Target, an excisionase from Promicromonosporaceae: MTALDSRTVVPEERDADALTMLADTLASVSAAEIVVRDGARAPIPGDLVELLRDAVSNLASGRAVTLTTRDSVLTTQAAANLLGVSRPTLVRLLDQHLIPYTQPQTHRRVLLADVLAYRAKLREQQGRALQEMADEAQQDGLTGFVETR

Starting nanobody: EVQLVESGGGLVEAGGSLRLSCVASGLPSEPLLMAWFRQVPGQEREFVSHIGWLLGSAYYADSVKGRFTISRDNAKNAMYLQMNELKPDDTAVYYCAATIIETDSSGRPKRRTFWGQGTQVTVSS

The two are predicted to dock like this:
């Protein structure tokens, strides 16, 4: 695991009323956006709303909150589930070095980020292939072959 | 030699169903994806549906969403298109296509696409 970066927010007494109001507001919503003082708006993704709800609830209760970031490590079965393939298929991808992994003991470990990067790479290649098929289809009525160089 | 062979086309009344099959043989590697296109004479081929081969993700043209279902059988190198609630506008020659990634003589990866000969689907009113 990489070294952890962390930051702690400690609730201050002077913020208690604001924290309580924010906690009450977040407790009942499923969607939110940030509105800054000049009127600009940005939506908050739902998972981040839940994270904010948990953090503010703890701060309003007088607890400090520490944010720590780290890489998510998956088993081969979890990585396979995420990709929607069998575990043997996932292991084949690892053995072919198409997805990075480590094996500190008997079991392979795969980073979530690397699985997502592989999925994104596949989707990008598929998008290019579909565009090439569409281009060939547009040319078919004139020549009956595709010029690809 | 690579061959993609479509089957399952035919004549069907509006509202009916057909199931198309495409079997790929001779591919030098597993497909990146397989797709269905269709063509009415005098028109360009139009996208119908595709399926990512490894992950099984399916995508559809708006005109067929909810009526058509694509699937695949990786072991047989086969792709299927279940067509329900057929309309006269679905009348066309349906083509199977497959794309693979292979390495050229200089070692660079490139995509190659193969097309089938097509199968006629005719939907009568």

The nanobody lies along the target helix carrying Q125, Q126, A129, L130, E132 and M133, while its CDR2 reaches a largely hydrophobic patch around V85, L93, Y118 and L122. Numbering is sequential along each chain, rather than by an antibody scheme. All structures and binding outcomes here are computed, not measured. Edits are to the binder, and each candidate is compared with the reference, the best design so far.

## Candidate 1

E30 in CDR1 forms a salt bridge with target R92. R111 in CDR3 forms one with target E132 and hydrogen-bonds to Q125. Would you expect E30L/R111N to destabilise the complex?

Prediction: Yes, probably severely. No reliable binding pose emerges. Removing both salt bridges is a plausible cause, though their effects cannot be separated.

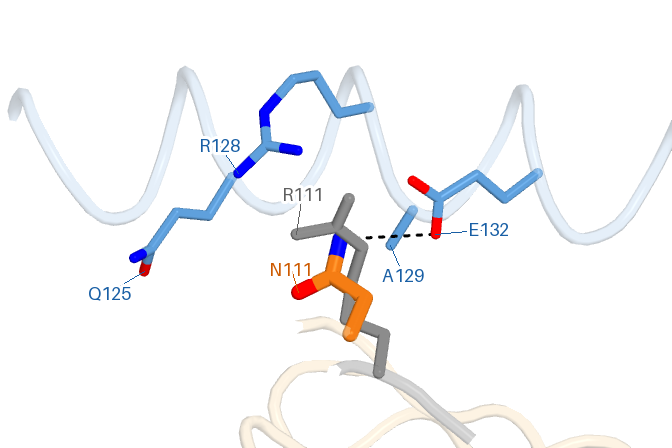
R111N beside target Q125, R128, A129 and E132, with the old side chain gray, the new one orange and target residues blue. In every panel, a dashed line is a polar contact in that particular model; the description keeps to bonds found in a majority of the models.

## Candidate 2

G52 in CDR2 grazes target Q126, and A97 in CDR3 rests against target M133. What is the expected effect of G52N/A97L?

Prediction: Expected to diminish binding greatly. The complex cannot be modelled with confidence. Leucine may be too large for the space beside M133.

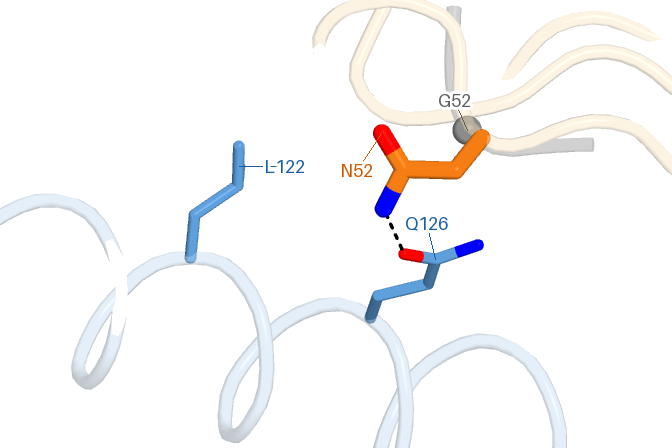
G52N with target L122 and Q126.

## Candidate 3

L32 contacts target Q125 and Q126, and I101 brushes Q125. In CDR2, L54 meets target V85, L93 and Y118, and L55 meets L83, R119 and L122. Would L32Q/L54I/L55P/I101S bind more weakly or more strongly?

Prediction: Far more weakly, most likely. The placement becomes uncertain. Proline may distort CDR2, but any of the edits could contribute.

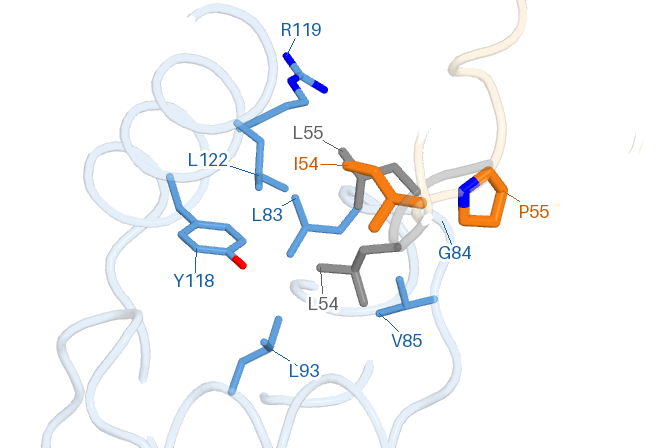
L54I/L55P overlaid on the reference pose, near target L83, V85, L93, Y118 and L122.

## Candidate 4

L33, next to L32 in CDR1, covers target Q126, L130 and M133, the last shared with A97. Is L32I/L33D/A97I an upgrade or a downgrade?

Prediction: A large downgrade, with no dependable pose. Burying aspartate against leucine and methionine is probably costly, and position 97 again gains bulk.

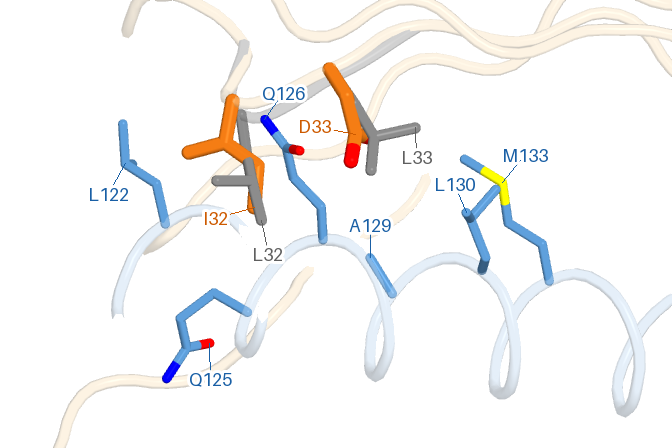
L33D/L32I overlaid on the reference pose, near target Q125, Q126, L130 and M133.

## Candidate 5

H50 in CDR2 lies against target L130, and G52 only skims Q126. Does H50E/G52T damage the interface?

Prediction: No, binding likely holds about level. E50 keeps the L130 contact and T52 meets Q126. The pose shifts: binder F47 and I101 gain contacts, L33 and L55 lose some, and L32 loses its backbone hydrogen bond to Q126. These changes may cancel, and the reference stays.

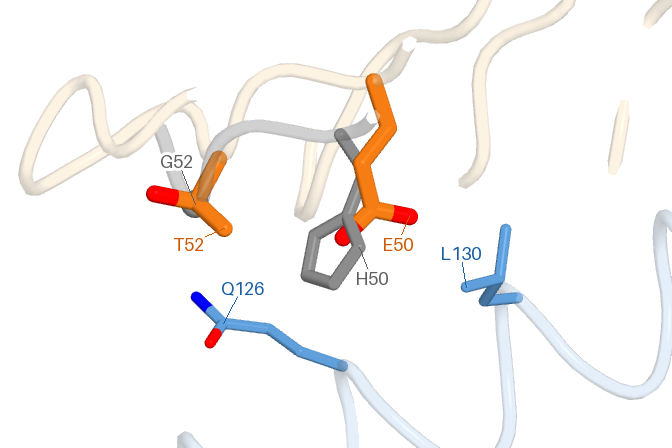
H50E/G52T with target Q126 and L130.

## Candidate 6

L33 and CDR3's T113 both touch target M133, while P109 and K110 have no steady partner. In which direction does L33I/P109K/K110R/T113I move binding?

Prediction: Upward, and this becomes the reference. I33 adds target A129, I113 spans E132, M133 and E136, and binder F47 reaches L130. K109 and R110 make no steady contact. Broader nonpolar coverage of the helix probably outweighs the contacts lost at binder positions 32, 54 and 55, though no edit is tested alone.

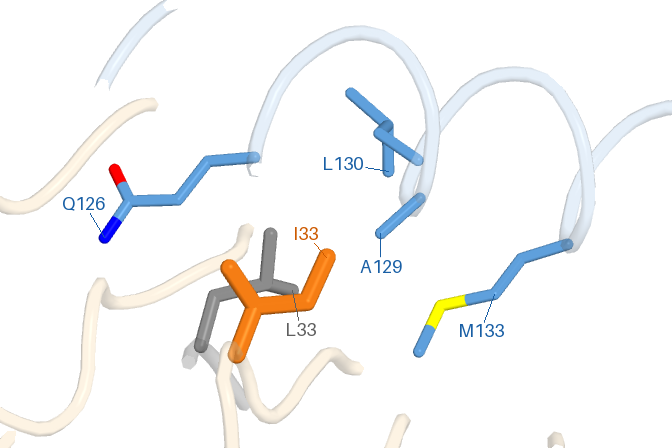
L33I with target Q126, A129, L130 and M133.

## Candidate 7

L32 lies on target Q125 and Q126, L54 on L93 and Y118, and T99 on A129, while R111 pairs with E132. Would you expect L32Y/L54E/T99I/R111N to destabilise the complex?

Prediction: Yes, likely by a wide margin. No convincing pose is found. R111N again removes a salt bridge, and larger residues at 32 and 99 may crowd the helix.

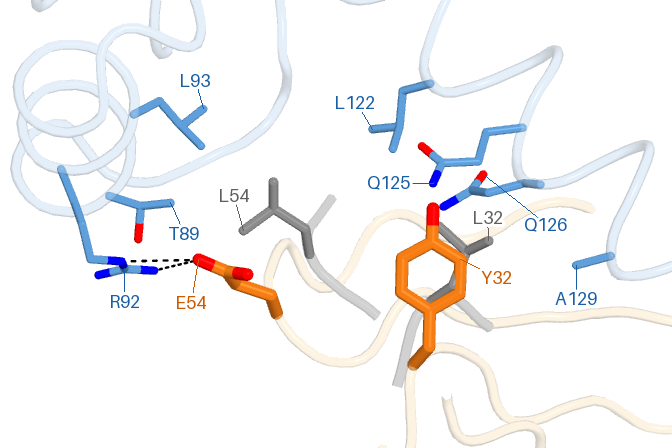
L54E/L32Y with target L93, L122, Q125 and Q126.

## Candidate 8

G52 sits at the edge of target Q126, L54 contacts L93 and Y118, and Y59 has no steady contact. How is G52D/L54W/Y59E expected to affect binding?

Prediction: Expected to diminish it. D52 meets Q126, and W54 keeps L93 but trades Y118 for T89. Although binder L32 regains its hydrogen bond, tryptophan may fit the patch poorly. The added negative charges could also matter.

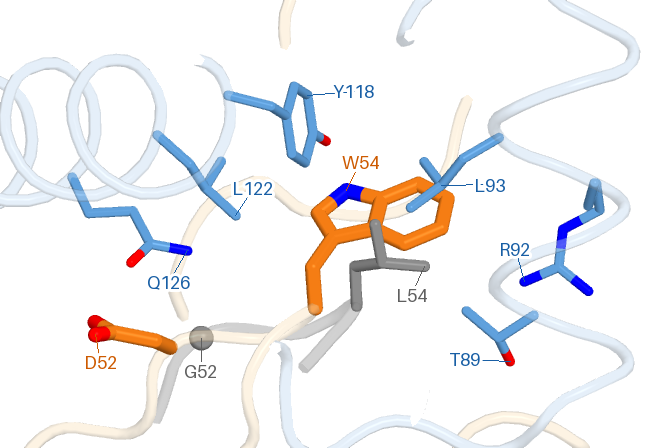
L54W/G52D with target T89, L93, Y118 and Q126.

## Candidate 9

L32 rests on target Q125 and Q126, A98 grazes M133, and T99 sits over A129. Would L32H/A98W/T99Y bind more weakly or more strongly?

Prediction: Much more weakly, most likely. Y99 reaches A129, E132 and M133 and hydrogen-bonds to E132. However, H32 makes only glancing contact, W98 finds no partner, and binder A97 and R111 lose M133 and A129 respectively. The large rings may prevent their neighbours from seating.

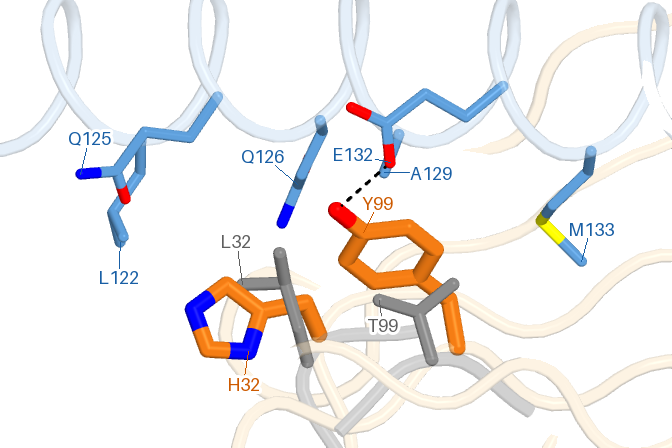
T99Y/L32H with target Q125, Q126, A129, E132 and M133.

## Candidate 10

L54 touches target L93 and Y118, and L55 now touches only L122. Is L54E/L55Q an upgrade or a downgrade?

Prediction: An upgrade, and both edits are carried forward. E54 lies against L93, Y118 and L122 and hydrogen-bonds to Y118. Q55 hydrogen-bonds to Q126, as does the backbone of L32 once more. These polar groups probably work because they find partners. The result also suggests that L54E alone does not explain candidate 7.

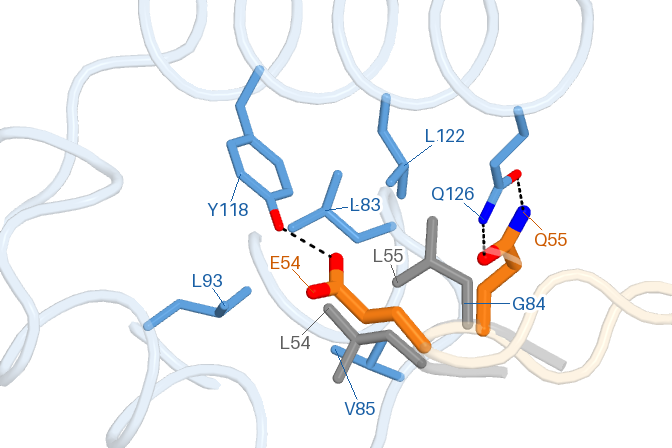
L54E/L55Q with target L93, Y118, L122 and Q126.

## Candidate 11

E30 is now at the fringe of target R92, E54 hydrogen-bonds to Y118, and A98 brushes M133. Does E30K/E54R/A98T damage the interface?

Prediction: Yes, binding likely suffers badly, and the pose is unresolved. Both charge reversals put positive side chains near target R92, so repulsion is a reasonable suspect.

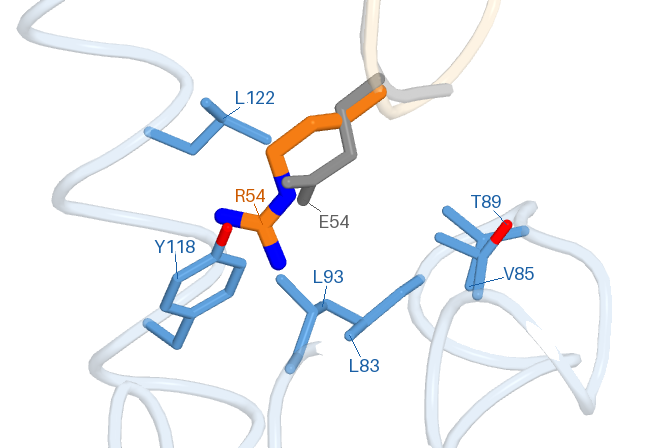
E54R overlaid on the reference pose, near target L93, Y118 and L122.

## Candidate 12

W53 grazes target Q126, I113 covers E132, M133 and E136, and F114 grazes T148. Which way does W53F/I113H/F114N move binding?

Prediction: Downward. F53 reaches V85 and L122, H113 hydrogen-bonds to E132, and N114 has no steady contact. The pose shifts, giving CDR2 new hydrogen bonds but taking binder I33 and A35 off M133. Those bonds apparently do not repay the lost packing.

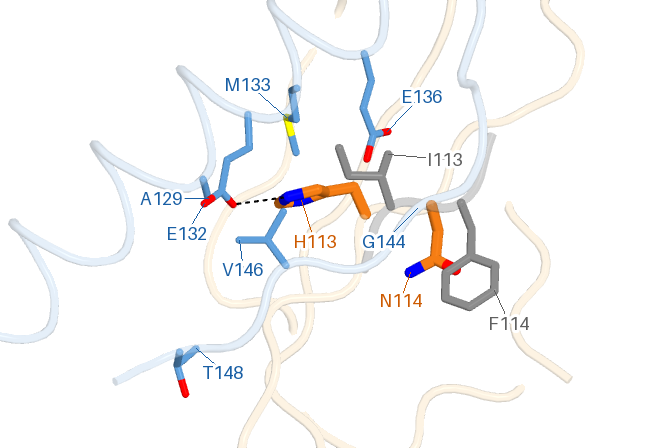
I113H/F114N with target A129, E132, M133, E136 and T148.

## Candidate 13

E54 sits among target L93, Y118 and L122, while R112 has no steady partner. Would you expect E54W/R112Y to destabilise the complex?

Prediction: Yes, probably greatly. The pose shifts, with Y112 reaching target F145 and R111 reaching T148. W54 touches T89 and L93 but gives up L122 and the hydrogen bond to Y118. As in candidate 8, tryptophan may be too bulky here.

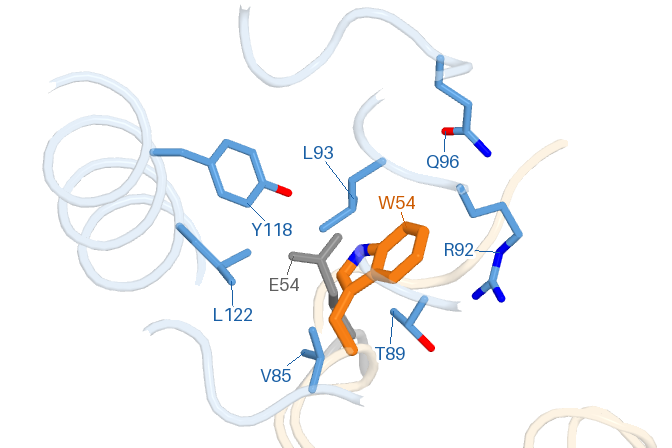
E54W with target T89, L93, Y118 and L122.

## Candidate 14

G52 skims target Q126, E54 is bonded to Y118, and I100 makes no steady contact. What is the expected effect of G52A/E54L/I100T?

Prediction: Expected to enhance binding, making this the reference. L54 nestles against V85, T89 and L93, while A52 and T100 add little or no contact. Binder I101 now packs against Q125, and R111 hydrogen-bonds to it. Leucine may suit this nonpolar patch with Q55 retained beside it, but the other edits could help by shaping the loops.

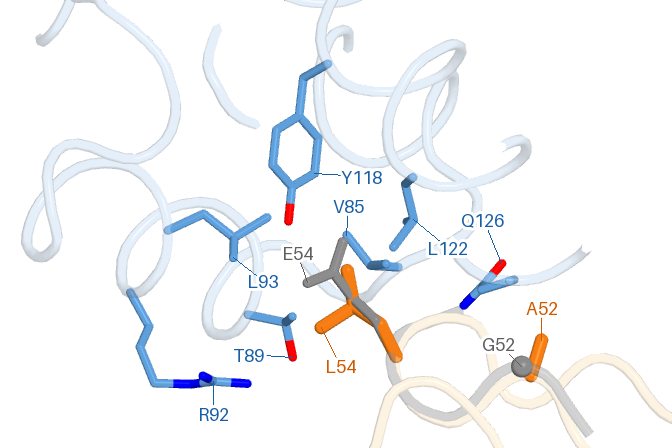
E54L/G52A with target V85, T89, L93 and Q126.

## Candidate 15

L54 contacts target V85, T89 and L93, T99 contacts A129, and R112 now lies against F145. Would L54S/T99V/R112H bind more weakly or more strongly?

Prediction: Far more weakly, most likely, with no trustworthy pose. Serine is probably too short to cover the patch, and valine removes the hydroxyl at 99. Neither effect is separated from R112H.

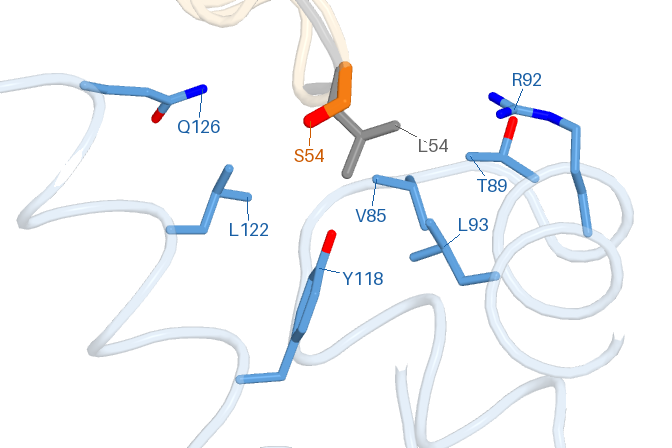
L54S overlaid on the reference pose, near target V85, T89 and L93.

## What this target wants

The best design is candidate 14, which carries L33I/G52A/L55Q/I100T/P109K/K110R/T113I and is predicted to bind far better than the start.

Final sequence: EVQLVESGGGLVEAGGSLRLSCVASGLPSEPLIMAWFRQVPGQEREFVSHIAWLQGSAYYADSVKGRFTISRDNAKNAMYLQMNELKPDDTAVYYCAATTIETDSSGRKRRRIFWGQGTQVTVSS

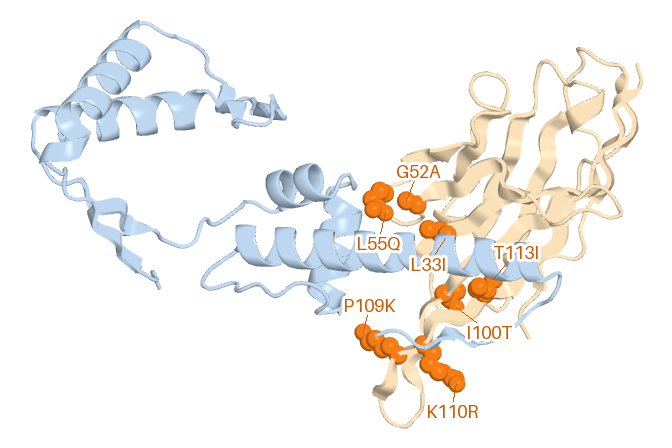
The final complex, with the target pale blue, the binder pale orange and side chains that differ from the start as orange spheres.

The predictions favor close nonpolar packing around target A129, L130 and M133, supplied by binder I33, F37, F47, A97, I113 and W115. At position 54 they favor leucine against target V85, T89 and L93, with hydrogen-bonded glutamate a workable alternative. Both fare well beside Q55, which bonds to target Q126.

Complementary charges border this core: binder E30 pairs with target R92, and R111 with E132. In the final model, CDR3 also follows the target's C-terminal strand, with R108 pairing with E147, R110 and R112 against F145, and backbone hydrogen bonds to V146 and T148.

The predictions also favor keeping L32, A97, T99 and R111, since every candidate replacing one fares far worse. They argue against tryptophan at 54, positive charge facing target R92, aspartate at 33, and hydrogen bonds gained at the cost of packing on M133. Because edits always come in groups, each of these preferences is an inference.